The binder, an antibody Fv, covers a surface of a Vibrio IclR family transcriptional regulator formed by one face of a helix, a neighbouring strand and the loop between them. The structures and the changes in binding described here all come from computation, not experiment.

Target sequence: MRSQVGDRLPLAATGVGKALMLDMPKMEWQRLISNQTILDVEQMMNRMDQYAKGGYSFDLEDNDDLVRCVAVPIRNKNGNIIAAISVTSIKDYMDDQRMKELIPIIQSYSEEISKQLN

Starting Fv: VH: EVQLVESGGDLVKPGGSLKLSCAASGFTFRVPVMSWVRQTPDKRLEWVATIYNNSIFIYYPDTVKGRFTISRDNAKNTLYLQMSSLKSEDTAMYYCTRMIFDFALLSLTLEYWGQGTSVTVSS VL: NIMMTQSPSSLAVSAGEKVTMNCKSSQSLLNGGTGVNYVAWYQQKPGQSPKLLIYWASTRASGVPDRFTGSGSGTDFTLTISSVQTEDLAVYYCHQEYSWPGYTFGGGTKLEIK

The two are predicted to dock like this:
């Protein structure tokens, strides 16, 4: 994971950020993604559609790292996204198959957290 | 407190079938990944099956693939192992295990083991 | 498949002695990003089910006495009991967690107390 002291990563550039965006209108996705000049807007919009349907997000190559991330939203009793949780590892340990397998695990923990908030 | 109580172990003949159950209590059963691990008479430990919390991701080693079926009923807090076409090599103590997942270091560890149920496959 | 090889297969020592047993994997179990080695050790006392003793190669599970120390990195791992006690009579298994949800165990090291 790469960051500098005092840095704030843009919302659309991280797995956690994309998990926080899932319920936004597509126009808001496009606005936030377009502000990130290093992102392929069409590709990321297609991914956001998949993420919103599945209730998760990935960080694959958004920051030009070997680091990958799987994130899911945490919802309050009203169904609103209030936070996100994630797992992060290097590509060699967290390949495409493992990323898919992590979704149901992380979603179950998110659901348990949501129940405790009620 | 956490409990995993296996049952259904028996003496069966080769080619026979048997269904093992594992009753879970003391934790939210629908959350963890669950596994079966067996211990053969020579004391070797062998992983037998893993089932994810959603029952979609299911894995077996080649030694039992096609003969064993792991399943779970999250409403009844019960893990199952359906065994068919049993062989003498399947003779073992079968343990139900609960996995513990670590978010920070991304590990899935066989953390809690039941007491086991004994399966003997003999003519 | 990741093979795990333990040595020795058995050993006998007197109470109070230091014991070292070894575990070798057929490939590296190190996550180069975190520095974690995905190795666990289990203790199985006679008539009991296995209990988790060490995870991540060197972290003691809850309630495990200080005399148990795990070490090693990459492919070579060691469990050390600094001063063996009579209740340590058990078979000790190493286990890789790198390739989960599939798992492999070493063949075990049987510890006897004279």

Residues are numbered sequentially along each chain, not by an antibody scheme. H: and L: mark the binder's heavy and light chains, and target residues have no prefix. Initially, CDR-H1 and CDR-H2 lie along the helix between K100 and K115, CDR-H3 reaches between the helix and the strand around V87, and the light chain meets the loop around Y93. Each step is compared with the baseline, the best design up to that point, which is retained unless a replacement is stated.

Step 1 combines H:R30S with L:N31D, and predicted affinity decreases. H:R30 forms a salt bridge with E112, despite the nearby positive charge of K115, whereas serine only grazes S108. L:D31 keeps the hydrogen bond to S89 and the contact with Y93 but loses I90. The missing salt bridge is a plausible cost, though either change may contribute.

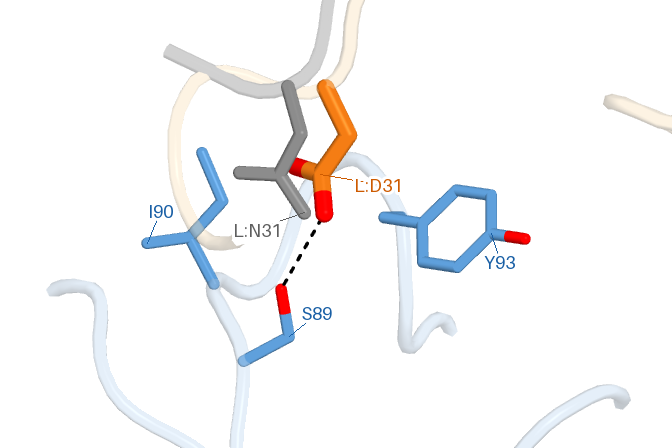
L:N31D beside S89, I90 and Y93, with the old side chain in gray, the new one in orange and target residues in blue. In every panel, a dashed line is a polar contact in that particular model; the description keeps to bonds found in a majority of the models.

With H:N53Y and L:Y38D in step 2, the modelled interface deteriorates sharply. The Fv can no longer be placed reliably, so the new contacts are unknown. In the baseline, H:N53 hydrogen-bonds to S108 and the P104 backbone, and L:Y38 rests against Y93. Tyrosine may be too bulky so near the helix, and aspartate is a poor substitute for a ring beside Y93.

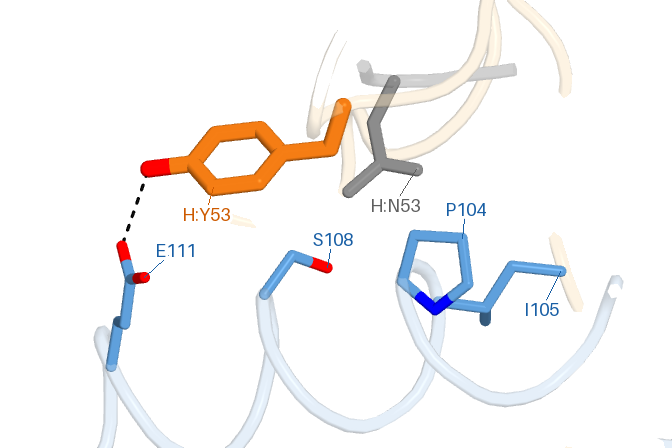
H:N53Y with P104, I105, S108 and E111.

Step 3, H:N54V with H:L106T, ranks far lower. No dependable binding geometry emerges. H:N54 normally touches P104, while H:L106 contacts V87, S89, Y93 and L102 and hydrogen-bonds to Y93 through its backbone. Threonine's hydroxyl may suit this largely nonpolar site poorly, but its effect cannot be separated from that of H:N54V.

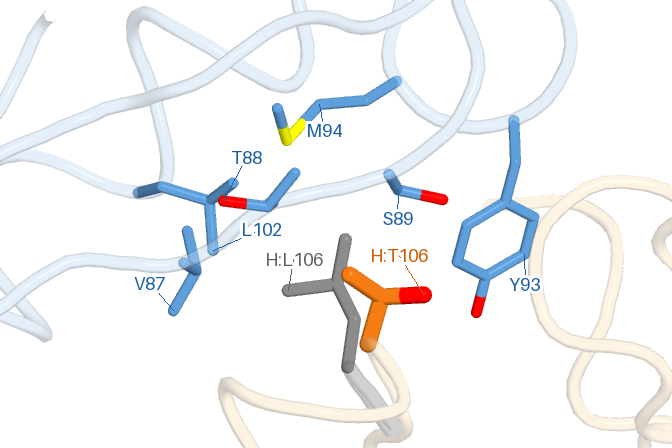
H:L106T laid onto the baseline pose, with V87, T88, S89, Y93, M94 and L102.

In step 4, H:T28V and H:L106Y together are expected to reduce affinity. H:V28 turns a marginal contact with E112 into a steady one. H:Y106 reaches additionally to M94 and R98 but lacks leucine's backbone hydrogen bond to Y93. The light chain gains a hydrogen bond to Y93 while losing those from L:N31 to S89 and from L:Y98 to R98, which suggests that the large ring unsettles its neighbours.

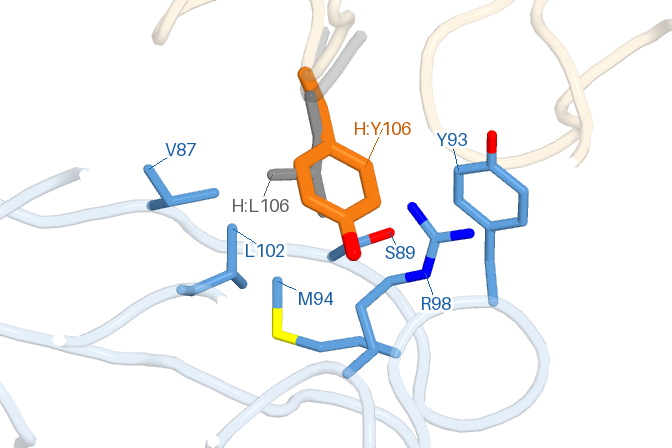
H:L106Y among V87, S89, Y93, M94, R98 and L102.

Step 5 introduces H:N54R and H:F103W, and predicted affinity decreases markedly. H:R54 keeps P104 and adds a hydrogen bond to Q107 and a salt bridge with E111. H:W103 meets the same residues as phenylalanine: I85, V87, I106 and Y109. With only the contact between H:L106 and L102 lost, the contacts do not explain so large a decline.

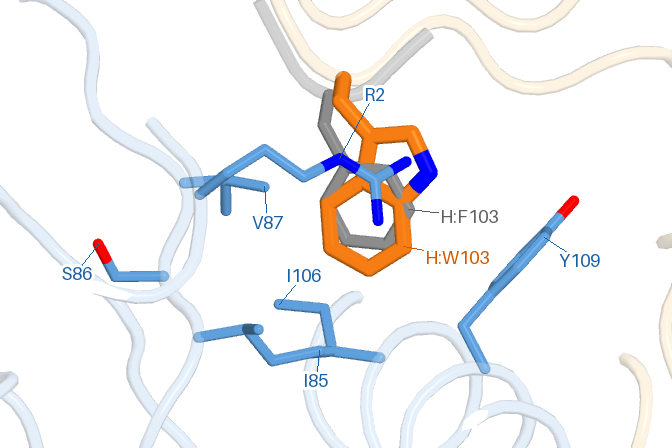
H:F103W with R2, I85, S86, V87, I106 and Y109.

The pairing of H:Y52K and H:L106V in step 6 ranks far lower. The position of the Fv becomes uncertain. H:Y52 lies against E101 and I105, and although lysine could in principle pair with the glutamate, it offers no flat surface to cover the isoleucine. Valine shortens H:106 but keeps it nonpolar, so losing the ring is the likelier, though unproven, cause.

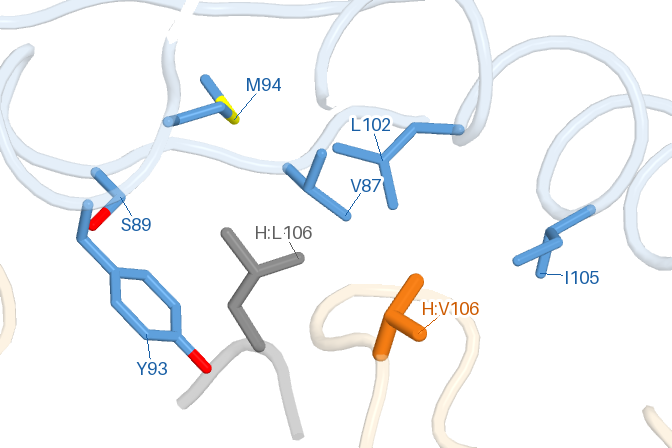
H:L106V superimposed on the baseline pose, with V87, S89, Y93, M94, L102 and I105.

Step 7 makes H:L106I and L:Y38F, leaving predicted affinity essentially unchanged. Isoleucine gives up S89 but retains V87, Y93, L102 and the backbone hydrogen bond. L:F38 meets Y93 as tyrosine does, suggesting that the hydroxyl is dispensable there.

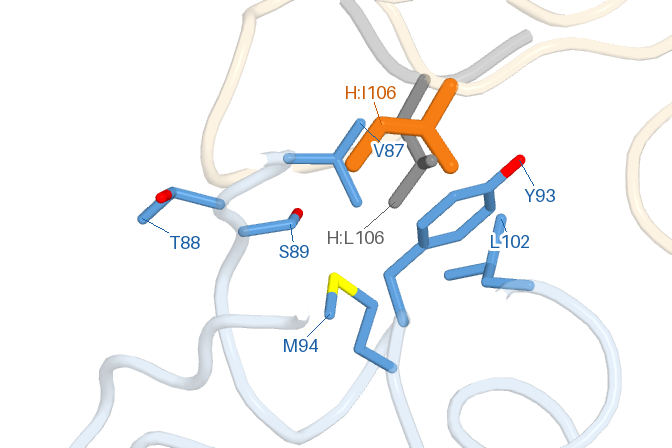
H:L106I among V87, T88, S89, Y93, M94 and L102.

With H:Y52F and H:F57I in step 8, the modelled interface improves. H:F52 still covers E101 and I105, and the smaller H:I57 keeps E101 and P104 while releasing K100. L:W100 gains contacts with E101 and I105, although H:F101 loses V87 and H:L106 loses side-chain contact with Y93 and L102. Trimming CDR-H2 may let the Fv settle differently against the helix. Both changes enter the baseline.

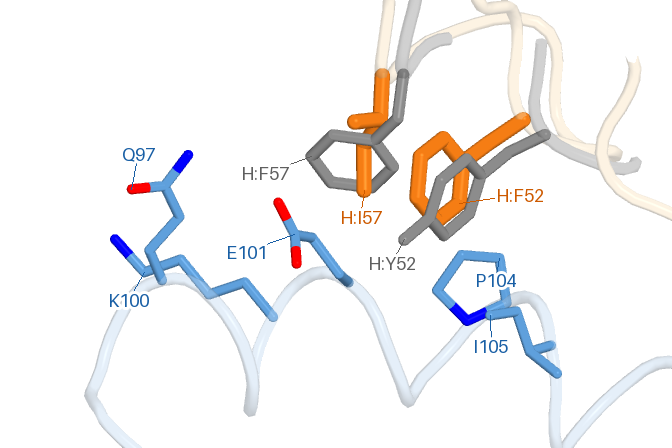
H:F57I and H:Y52F beside Q97, K100, E101, P104 and I105.

Step 9, H:V31I with H:L106V, is expected to enhance affinity. H:I31 continues to lie against Y109 and E112, though it drops the contact that valine makes with S108 in the baseline. H:V106 keeps the backbone hydrogen bond and trades V87 and M94 for Y93 and L102, while H:F101 regains V87. A compact side chain at H:106 may let CDR-H3 seat better, and its tolerance here points further to H:Y52K as the problem in step 6. Both changes are carried forward.

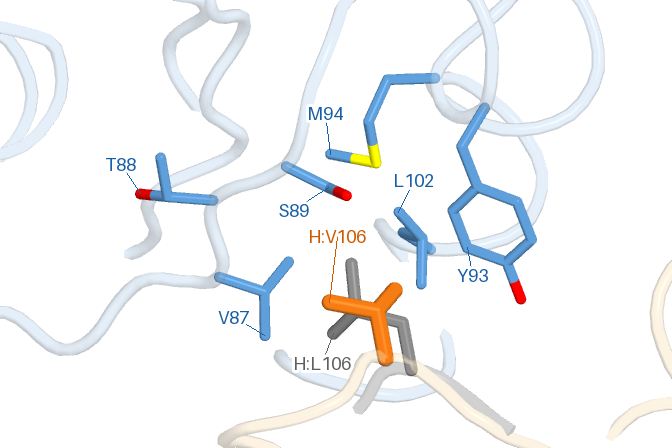
H:L106V with V87, T88, S89, Y93, M94 and L102.

Step 10 applies H:Y59F and H:F103I, and predicted affinity decreases steeply. Without its hydroxyl, H:F59 still touches E101 but cannot make the baseline's hydrogen bonds to Q97 and E101. H:I103 retains only V87, leaving I85, I106 and Y109, and H:N53 also loses P104. New hydrogen bonds from L:W100 apparently cannot offset losses at both a polar anchor and a hydrophobic one.

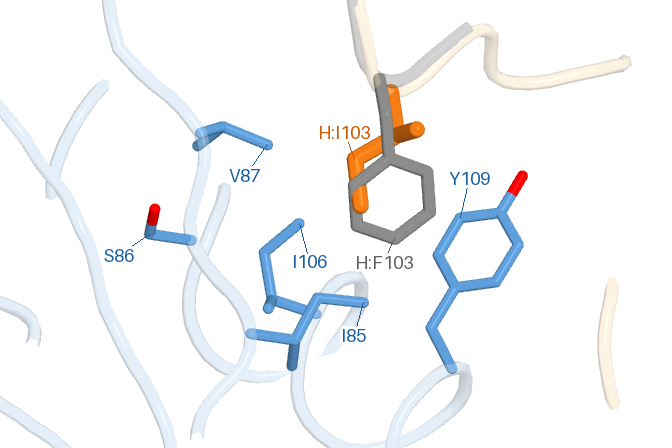
H:F103I with I85, S86, V87, I106 and Y109.

The light-chain changes L:N31S and L:V39L in step 11 rank lower. L:N31 hydrogen-bonds to S89 and lies against I90 and Y93, but the shorter serine merely brushes all three. Neither residue at L:39 contacts the target consistently, so lost reach at L:31 is the more direct explanation, although an indirect effect of leucine remains possible.

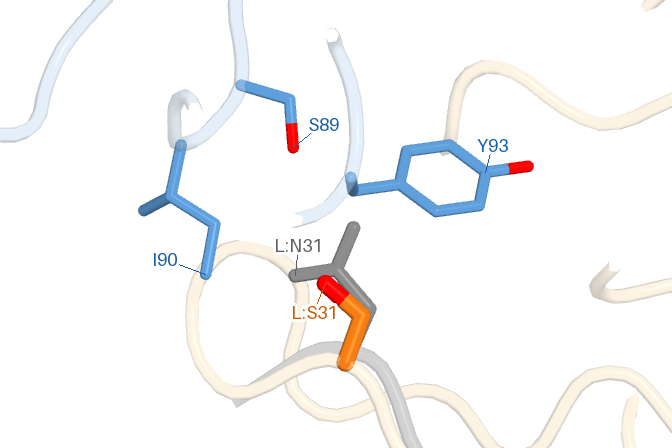
L:N31S beside S89, I90 and Y93.

In step 12, H:N53P and L:P101S are introduced, and predicted affinity increases. Proline gives up asparagine's hydrogen bonds to P104 and S108 and instead fits against I105 and S108. The H:I31 backbone now hydrogen-bonds to S108, and H:R30 adds a contact with K115. L:S101 replaces a faint contact with E101 by a hydrogen bond to Q97, while L:N31 loses Y93. A snug nonpolar fit and the new polar contacts may both help, and the pair joins the baseline.

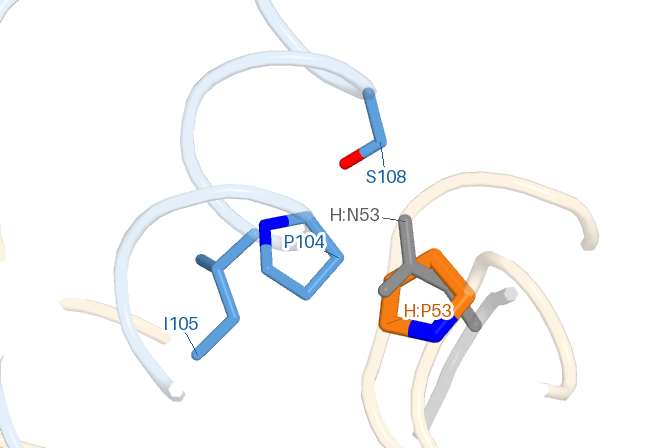
H:N53P against P104, I105 and S108.

Step 13 combines H:L108N with L:Y98R, and the modelled interface deteriorates severely. The complex has no well-defined arrangement. In the baseline, H:L108 covers I105, and L:Y98 lies against Y93 with a backbone hydrogen bond to the target's R98. Asparagine would put a polar group against I105, and arginine would bring positive charge near R98, so either could be responsible.

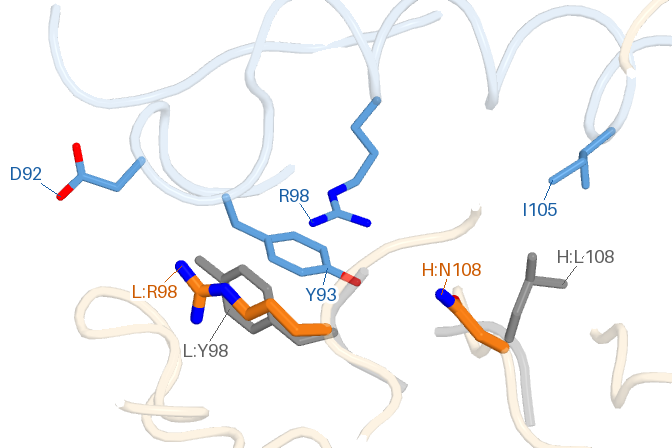
L:Y98R and H:L108N laid onto the baseline pose, with D92, Y93, R98 and I105.

H:Y59W and H:F101A, in step 14, are expected to reduce affinity greatly. The Fv again finds no reliable orientation. Alanine removes the ring that spans V87, L102, I105 and Y109, probably leaving a cavity at the centre of the interface. Tryptophan also lacks the hydroxyl with which H:Y59 bonds to Q97 and E101.

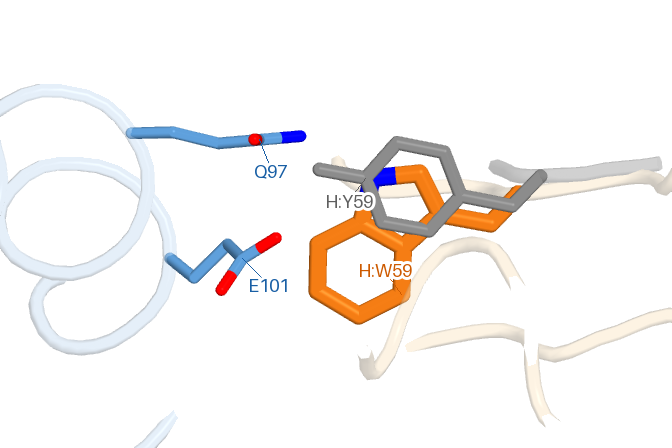
H:Y59W overlaid on the baseline pose, with Q97 and E101.

Step 15, H:R30Y with L:Y38R, ranks far lower. The geometry is too uncertain to assign contacts. Tyrosine cannot reproduce the salt bridge from H:R30 to E112, and arginine replaces the ring beside Y93 with a charge. This echoes steps 1 and 2, although neither position is varied alone.

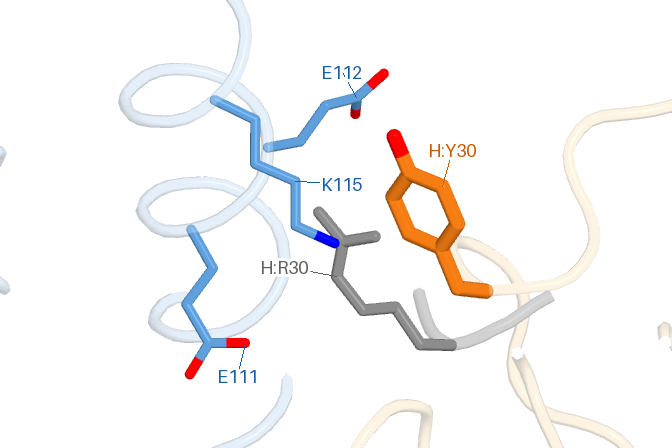
H:R30Y near E111, E112 and K115.

With H:I31W and H:F52H in step 16, predicted affinity decreases. H:W31 touches S108, Y109 and E112 but loses the backbone hydrogen bond to S108, and H:R30 loses its contact with K115. The smaller, more polar H:H52 keeps E101 but not I105. Excess bulk at H:31 and poorer coverage of I105 are both plausible costs.

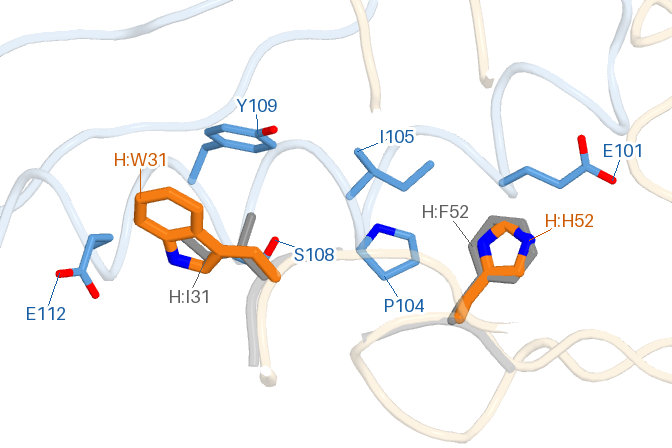
H:I31W and H:F52H with E101, P104, I105, S108, Y109 and E112.

Step 17 makes H:F52Y and H:V106I, and the design ranks about level with the baseline. Tyrosine adds P104 to the existing contacts with E101 and I105, and isoleucine adds V87 to Y93 and L102. L:N31 regains Y93, while H:N54 loses P104. Both positions appear to accept these close relatives, and neither change is kept.

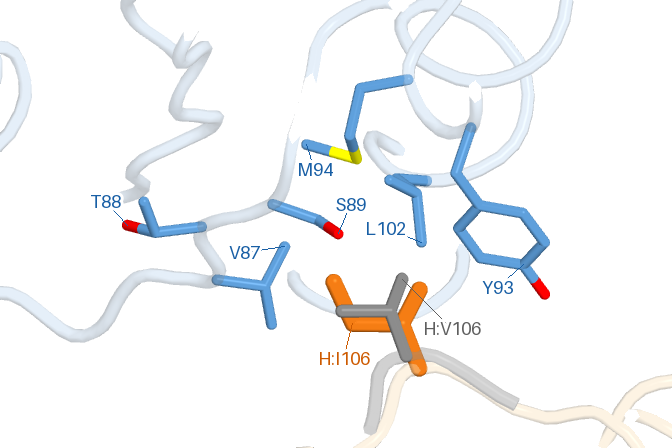
H:V106I among V87, T88, S89, Y93, M94 and L102.

The best design overall is that of step 12, carrying H:V31I, H:Y52F, H:N53P, H:F57I, H:L106V and L:P101S. It ranks far higher than the starting Fv, and its interface is predicted with confidence.

Final Fv: VH: EVQLVESGGDLVKPGGSLKLSCAASGFTFRIPVMSWVRQTPDKRLEWVATIFPNSIIIYYPDTVKGRFTISRDNAKNTLYLQMSSLKSEDTAMYYCTRMIFDFALVSLTLEYWGQGTSVTVSS VL: NIMMTQSPSSLAVSAGEKVTMNCKSSQSLLNGGTGVNYVAWYQQKPGQSPKLLIYWASTRASGVPDRFTGSGSGTDFTLTISSVQTEDLAVYYCHQEYSWSGYTFGGGTKLEIK

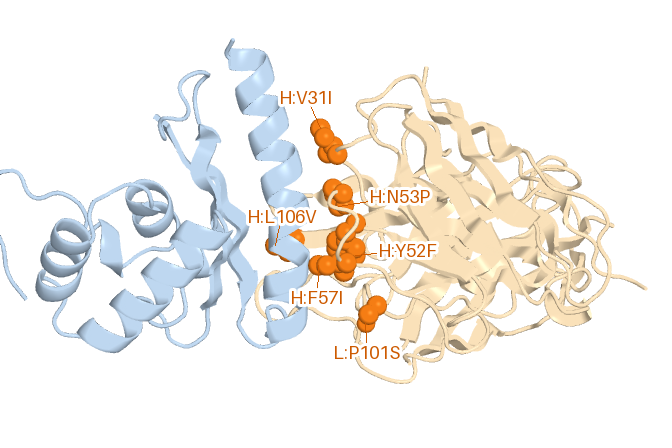
The final complex, with the target in pale blue, the binder in pale orange and side chains that differ from the start as orange spheres.

Because every step changes two residues, individual preferences remain inferences. The predictions favor a hydrophobic centre, with phenylalanines at H:101 and H:103 covering the patch formed by I85, V87, L102, I105, I106 and Y109. Around it, they favor phenylalanine or tyrosine at H:52, leucine at H:108 and L:W100 against I105, and modest nonpolar residues along the helix: isoleucine at H:31 and H:57 and proline at H:53. H:106 suits valine, isoleucine or leucine, with its backbone bonded to Y93, which is also flanked by aromatic rings at L:38 and L:98.

At the rim, the predictions favor arginine at H:30 for E112, tyrosine at H:59 for Q97 and E101, serine at L:101 for Q97 and asparagine at L:31 for S89. They disfavor shrinking the central phenylalanines, placing large rings at H:31, H:53, H:103 or H:106, and putting charged or small polar side chains in place of the nonpolar cover on Y93 and I105. Additional contacts alone do not ensure higher predicted affinity, and the preferred designs pair a well-fitted nonpolar core with polar partners at its edges.